Interviewer: The target is 7,8-dihydroneopterin aldolase from the Terrabacteria group, possibly a single domain of it: MQERDAIHLRGLKFHGYHGVMSEEKVLGQQFIVDVDLYRDLKKPGSSDQVADTINYAEVYQLIKTIVTGEPFHLLERLAEEIAGEILNGFSCEAIRVEVHKPQAPIPGIFEDASVEIWREK

The starting minibinder is: RSEREERREFIENYNEVIRIMRENPEEREEFREEFEELIEEIDEDEYYEAFFEFMRRFLRSYRRRRQ

In silico complex, binder last:
Amino acid sequence: MQERDAIHLRGLKFHGYHGVMSEEKVLGQQFIVDVDLYRDLKKPGSSDQVADTINYAEVYQLIKTIVTGEPFHLLERLAEEIAGEILNGFSCEAIRVEVHKPQAPIPGIFEDASVEIWREK
Amino acid sequence: RSEREERREFIENYNEVIRIMRENPEEREEFREEFEELIEEIDEDEYYEAFFEFMRRFLRSYRRRRQ
């Protein structure tokens, strides 16, 4: 299947404190979140009613609360929390979450480090 | 300048701040409190540059205090 209706929120940037090192929990760093929210969009597309769709401003605020809130050790855990909260709180049938840690203090030169997960209701 | 040079400076500064905080645990809470106060006054799209500059300022201050 090539096509599936989705709402995309890409490049959401936050300063967060996730990491296994105690220094990371003090200094913090940038985290970038991408989410794709999958659901049928025919109804909101025809009704033009906010109540018929997923309010992506509310999704943004939920993600912000999670990423800037209580720190987790792993990007996998952070991604799981984001996916779970969105699936529980919104009329989203499936979600893709990617969490980036572009300035991760890892030896070597690289452009990005990220975790991507797919979850369904 | 280039994204690679900026990334190198960022990582070098981040690692040096880490070393300072391992050697001087008393610097940890003050660093975080001051940065949190700073970002209350700015938009979220400015946080990265503010953090980068905050690290530069912290390192200059720390080095001066240790002369």

Designer: All structures and binding changes here are computed predictions, not experimental observations.

Interviewer: What happens with R7N, Y14M and N15L in the binder's first helix?

Designer: R7 hydrogen-bonds to the target backbone at P102 and F110. Y14 lies against target L27 and P105 and bonds to the G28 backbone, while N15 only grazes P105. Computed binding goes down, so the starting design remains our template, the best so far. The variant has no reliable placement, but the shorter asparagine and the hydroxyl-free methionine probably sacrifice those backbone bonds.

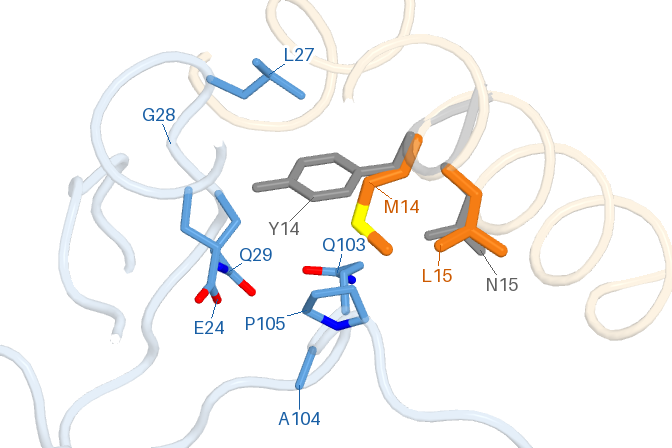
Y14M and N15L overlaid on the template pose near target L27, G28 and P105, with old side chains gray, new ones orange and target residues blue. These views use one predicted model apiece and draw its polar contacts as dashes; the text goes by what most predictions agree on, which may be fewer bonds.

Interviewer: How about F10L and R22Y in helix 1, with E36K in helix 2?

Designer: F10 rests on target Q103, R22 forms a salt bridge with target E23, and E36 hydrogen-bonds to target Y17. This variant underperforms in silico. Its contacts are uncertain. Tyrosine cannot supply arginine's charge, though any of the replacements could be responsible.

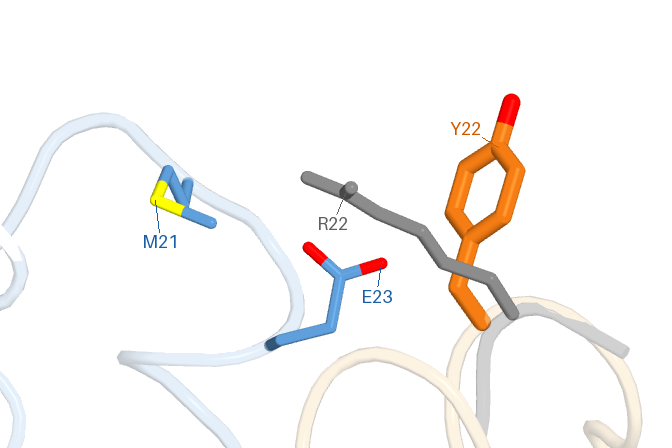
R22Y superimposed on the template pose beside target M21 and E23.

Interviewer: And E44N by itself?

Designer: E44, in helix 3, hydrogen-bonds to target Y60 and makes a salt bridge with target K64. The replacement is expected to reduce affinity sharply. No dependable pose emerges, but asparagine is neutral and shorter, so it plausibly loses both attraction and reach.

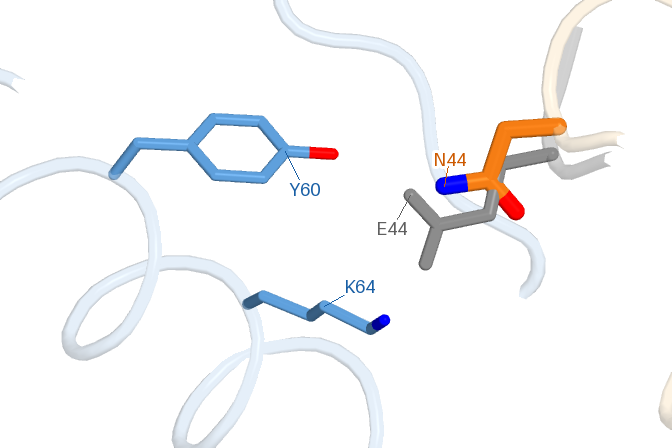
E44N overlaid on the template pose near target Y60 and K64.

Interviewer: What does Y14D with E36V do?

Designer: Binder Y14 covers target L27 and P105 and bonds to G28, while binder E36 reaches target Y17. Computed binding drops steeply. With the new arrangement unresolved, I suspect a small, charged aspartate suits that nonpolar patch poorly, although E36V also removes a hydrogen-bonding group.

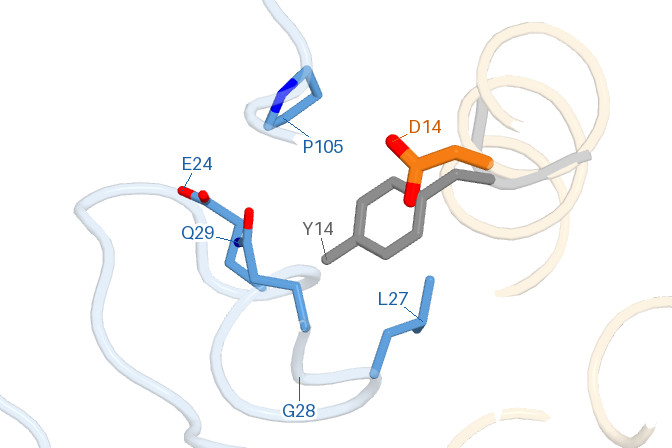
Y14D laid onto the template pose by target L27, G28 and P105.

Interviewer: Suppose helix 2 takes R28A and R32Q.

Designer: R28 pairs with target E23 and touches V26. R32 leans on target Y17 and V26 and bonds to the K25 backbone. The variant is expected to be a weaker binder. Its position is unclear, but shortening both arginines and removing their charges may loosen this edge of the interface.

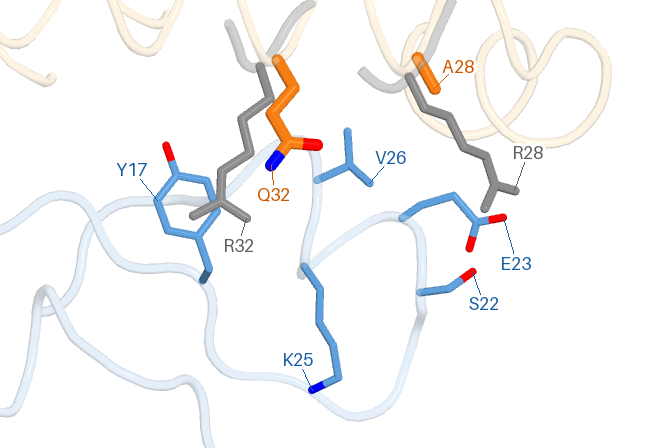
R28A and R32Q on the template pose, with target Y17, E23, K25 and V26.

Interviewer: What about I18K with R28M?

Designer: I18, in helix 1, sits against target M21 and E23, and R28 has its salt bridge to that same glutamate. The pair is computed to be unfavorable. Lysine might seem a natural partner for target E23, but no trustworthy pose supports that. Losing isoleucine's compact nonpolar surface, arginine's charge or both could explain it.

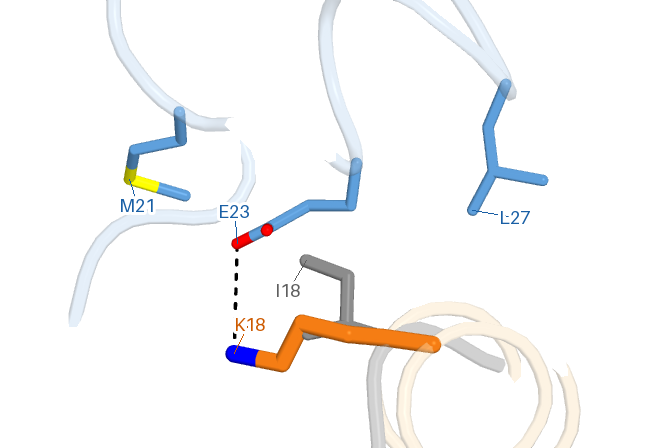
I18K near target M21, E23 and L27.

Interviewer: How does F35H fare?

Designer: F35, in helix 2, rests against target H15. This replacement alone is computed to be strongly unfavorable. I can't assign new contacts, but histidine is smaller and more polar, which suggests the position needs hydrophobic character and a ring alone is not enough.

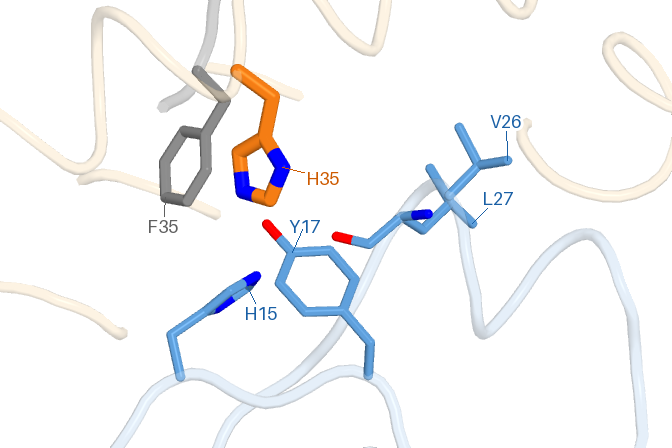
F35H among target H15, Y17, V26 and L27.

Interviewer: Back in helix 3, what about E44Q?

Designer: The template's glutamate engages target Y60 and K64. Computed binding goes down, though less than with asparagine. The geometry is uncertain, but glutamine keeps the length and drops the charge, so I infer that the charge matters and reach may help too.

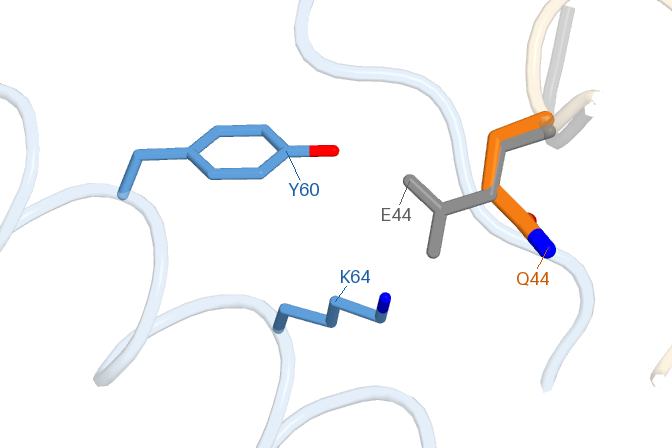
E44Q superimposed on the template pose beside target Y60 and K64.

Interviewer: And R7P together with F51Q?

Designer: R7 holds the target backbone at P102 and F110, and F51, in helix 3, contacts target H15 and L27. The combination is expected to reduce affinity. There is no firm pose to inspect. Proline cannot make arginine's bonds and may disturb the helix, while glutamine would put a polar group near a target leucine.

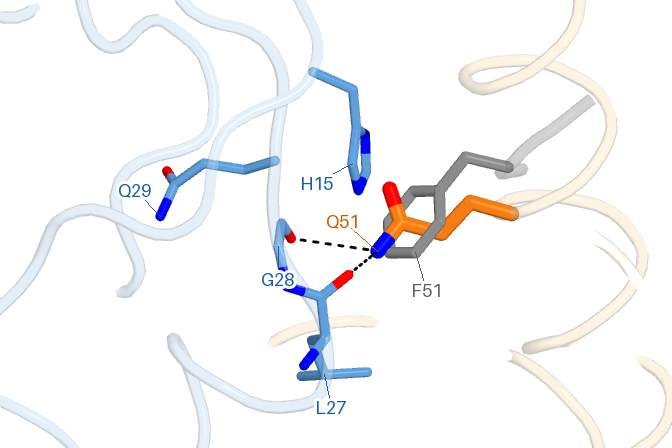
F51Q with target H15, L27, G28 and Q29.

Interviewer: What if E44N comes with E30A and S61E?

Designer: E30 in helix 2 and S61 in helix 3 have no persistent target partners, whereas E44 has Y60 and K64. The variant underperforms in silico, though less severely than E44N alone. Its placement is unreliable, and the contacts don't explain the softer loss.

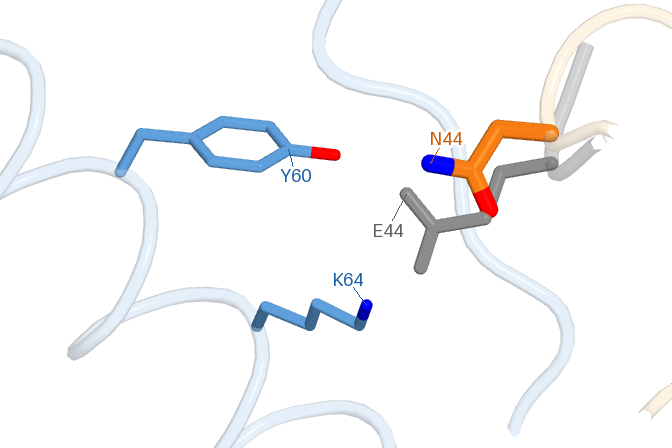
E44N from this variant, overlaid on the template pose near target Y60 and K64.

Interviewer: How do F35Q and F51G behave together?

Designer: Both phenylalanines lie against target H15, and F51 also meets target L27. Computed binding goes down a long way. The variant cannot be placed with confidence, but removing both rings probably strips much of the nonpolar surface from this region, and glycine may also destabilize helix 3.

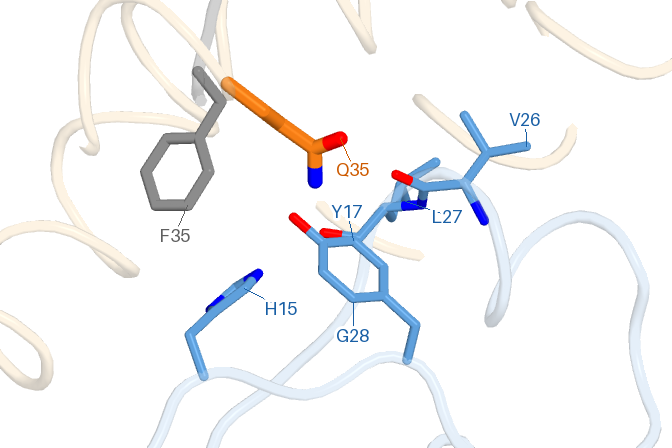
F35Q laid onto the template pose beside target H15, Y17, V26 and L27.

Interviewer: What does V17M do?

Designer: V17, in helix 1, touches target L27. With methionine there, the design is expected to be a weaker binder. The new contacts are unknown. Both side chains are nonpolar, so methionine's long, unbranched and flexible shape may be the difficulty.

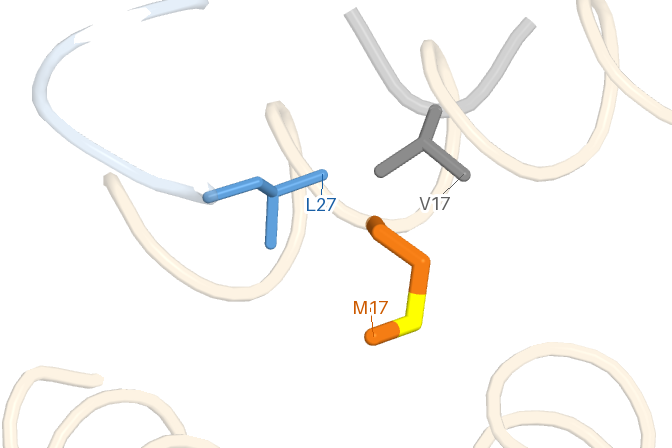
V17M next to target L27.

Interviewer: What about D45E, Y48T and R56K, all in helix 3?

Designer: Y48 rests on target Q30 and Q103, while D45 and R56 make no lasting contact with the target. This variant outperforms the template in silico and takes its place, so all three replacements carry forward. T48 still touches target Q30 and now hydrogen-bonds to it, while E45 and K56 have no regular partners here. Elsewhere, binder R28 settles against target E23, and binder E36 loses its bond to target Y17. A small polar side chain may suit the target glutamine better than a bulky ring does, but threonine's share of the gain can't be separated from the others.

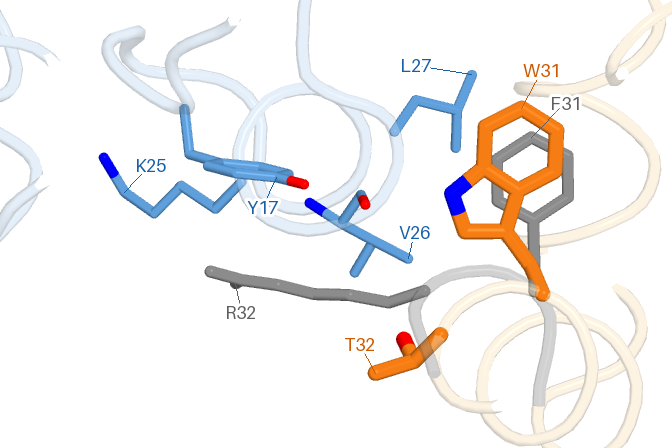
R32T and F31W, from a separate variant, overlaid on the earlier pose near target Y17, K25, V26 and L27.

Interviewer: How does that separate variant, the starting design with R22F, F31W and R32T, compare with the start?

Designer: R22 pairs with target E23, F31 in helix 2 contacts target L27, and R32 touches target Y17 and V26 and bonds to the K25 backbone. The trio is computed to be unfavorable and is not carried forward. No pose is dependable, so the lost charges and possible crowding by tryptophan remain guesses. The template is the variant with D45E, Y48T and R56K.

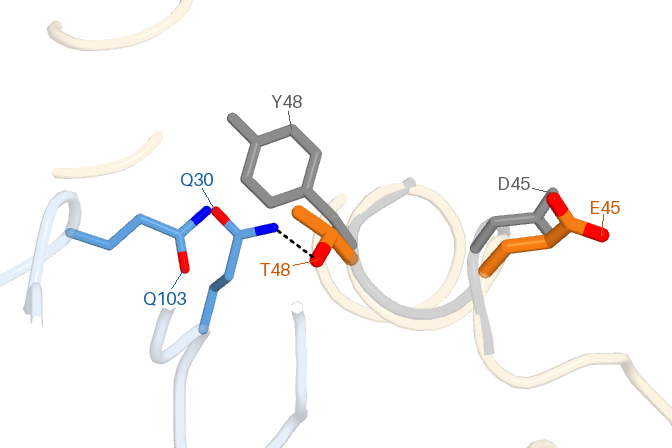
Y48T and D45E with target Q30 and Q103.

Interviewer: On that template, what does V17L do?

Designer: V17 is in contact with target L27. Leucine is expected to enhance affinity, and this variant becomes the template. L17 keeps the same partner, while binder R32 loses touch with target V26. Those contacts don't explain the gain by themselves. Leucine is a little larger than valine, branched unlike methionine, and comfortable in helices, so it may fit more snugly, though methionine was compared on an earlier template.

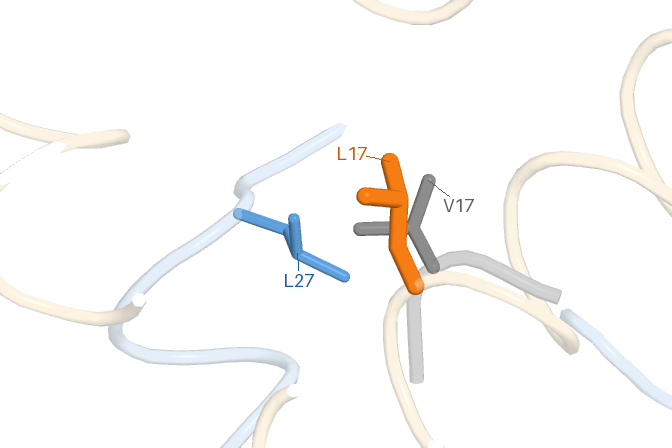
V17L next to target L27.

Interviewer: And R32K with F51L?

Designer: R32 now leans on target Y17 and bonds to the K25 backbone, and F51 contacts target H15 and L27. Computed binding goes up, so both replacements join the template. K32 lies against target V26 instead, and L51 retains both of phenylalanine's partners. Binder R7 gains packing with target P102, and binder I11 with target Q103 and F110. Meanwhile binder R28 gives up its salt bridge to target E23 and its contact with V26, and binder F35 leaves target H15. Perhaps the smaller side chains let helix 1 sit closer, with leucine preserving a nonpolar contact that glutamine or glycine would not. Neither replacement can be credited alone.

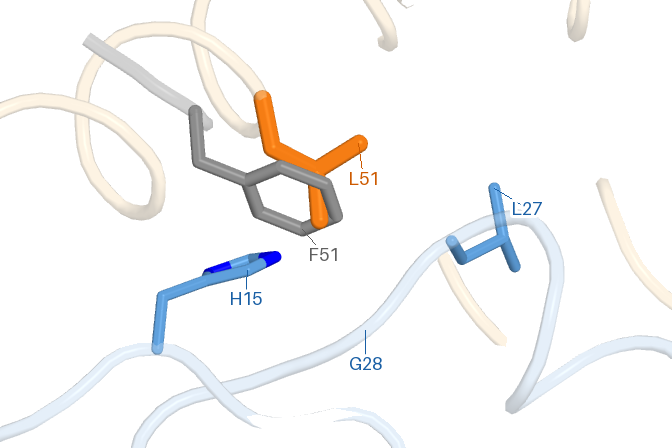
F51L near target H15, L27 and G28.

Interviewer: What happens with R4E, F35Y and E44K?

Designer: In this template, R4 in helix 1 forms a salt bridge with target E111, and E44 forms one with target K64. F35 only brushes target Y17, V26 and L27. The variant is expected to be a much weaker binder, and the template stays. Its contacts are unresolved, but both charge reversals could turn attraction into repulsion, and tyrosine adds polarity at a position that seems to dislike it.

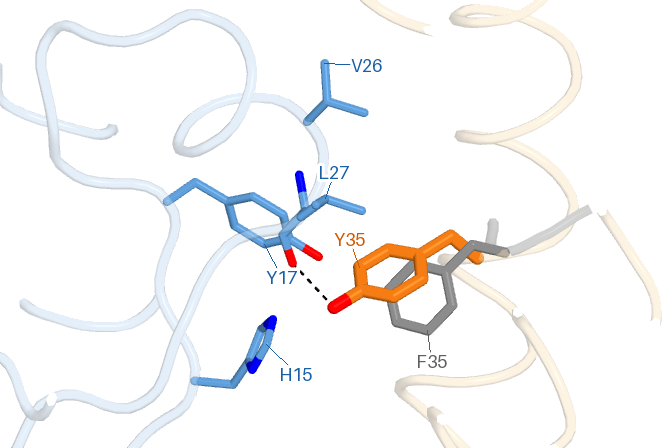
F35Y among target H15, Y17, V26 and L27.

Interviewer: How about R8I, I18K and F31M?

Designer: R8, in helix 1, just grazes target I109. I18 sits against target E23 and P105, and F31 against target L27. Together the replacements are computed to be strongly unfavorable, with no reliable pose. Both variants containing I18K lose ground, which hints that the position prefers a nonpolar residue, but neither isolates it. Losing the ring beside target L27 may also contribute.

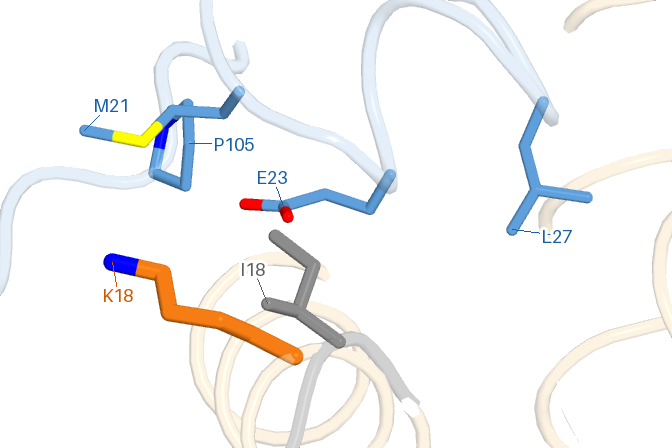
I18K beside target M21, E23, L27 and P105.

Interviewer: And R7N on its own?

Designer: R7 bonds to the target backbone at P102 and F110 and lies along both residues and E111. This single replacement is expected to reduce affinity greatly. I can't place the asparagine, but it is probably too short to bridge those backbone groups or cover the same surface.

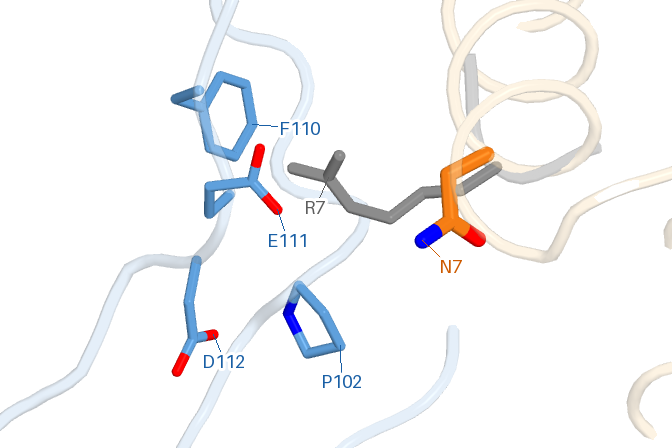
R7N superimposed on the template pose near target P102, F110, E111 and D112.

Interviewer: Which design is best overall?

Designer: The current template, carrying V17L, R32K, D45E, Y48T, F51L and R56K. It is expected to be a much stronger binder than the start, and its interface is predicted with confidence. In that model, binder E45 joins E44 in pairing with target K64, and binder T48 hydrogen-bonds to target H15 rather than Q30.

Its sequence is: RSEREERREFIENYNELIRIMRENPEEREEFKEEFEELIEEIDEEEYTEALFEFMKRFLRSYRRRRQ

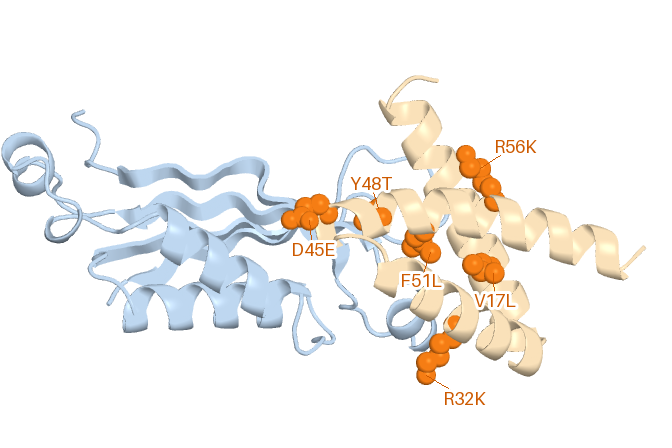
The whole final complex, with the target pale blue, the binder pale orange and the side chains that differ from the start as orange spheres.

Interviewer: So what does this target want from a binder?

Designer: The predictions favor a nonpolar cluster around target L27, supplied by binder Y14, L17, M21, F31 and L51, with Y14 also bonding to the target G28 backbone. Leucine suits position 17, and position 51 need not be aromatic. They also favor keeping I18 and F35 hydrophobic, and they accept a small hydrogen-bonding residue at 48.

Around that cluster, they favor arginine at 7 to hold the target backbone at P102 and F110, and glutamate at 44 to face target K64, both supported by single replacements. Binder R4 and R22 add complementary charges for target E111 and E23. By these predictions, the things to avoid are shortening R7, neutralizing or reversing the charge at 44, placing methionine at 17, and bringing polar or charged groups into position 35 or the nonpolar cluster.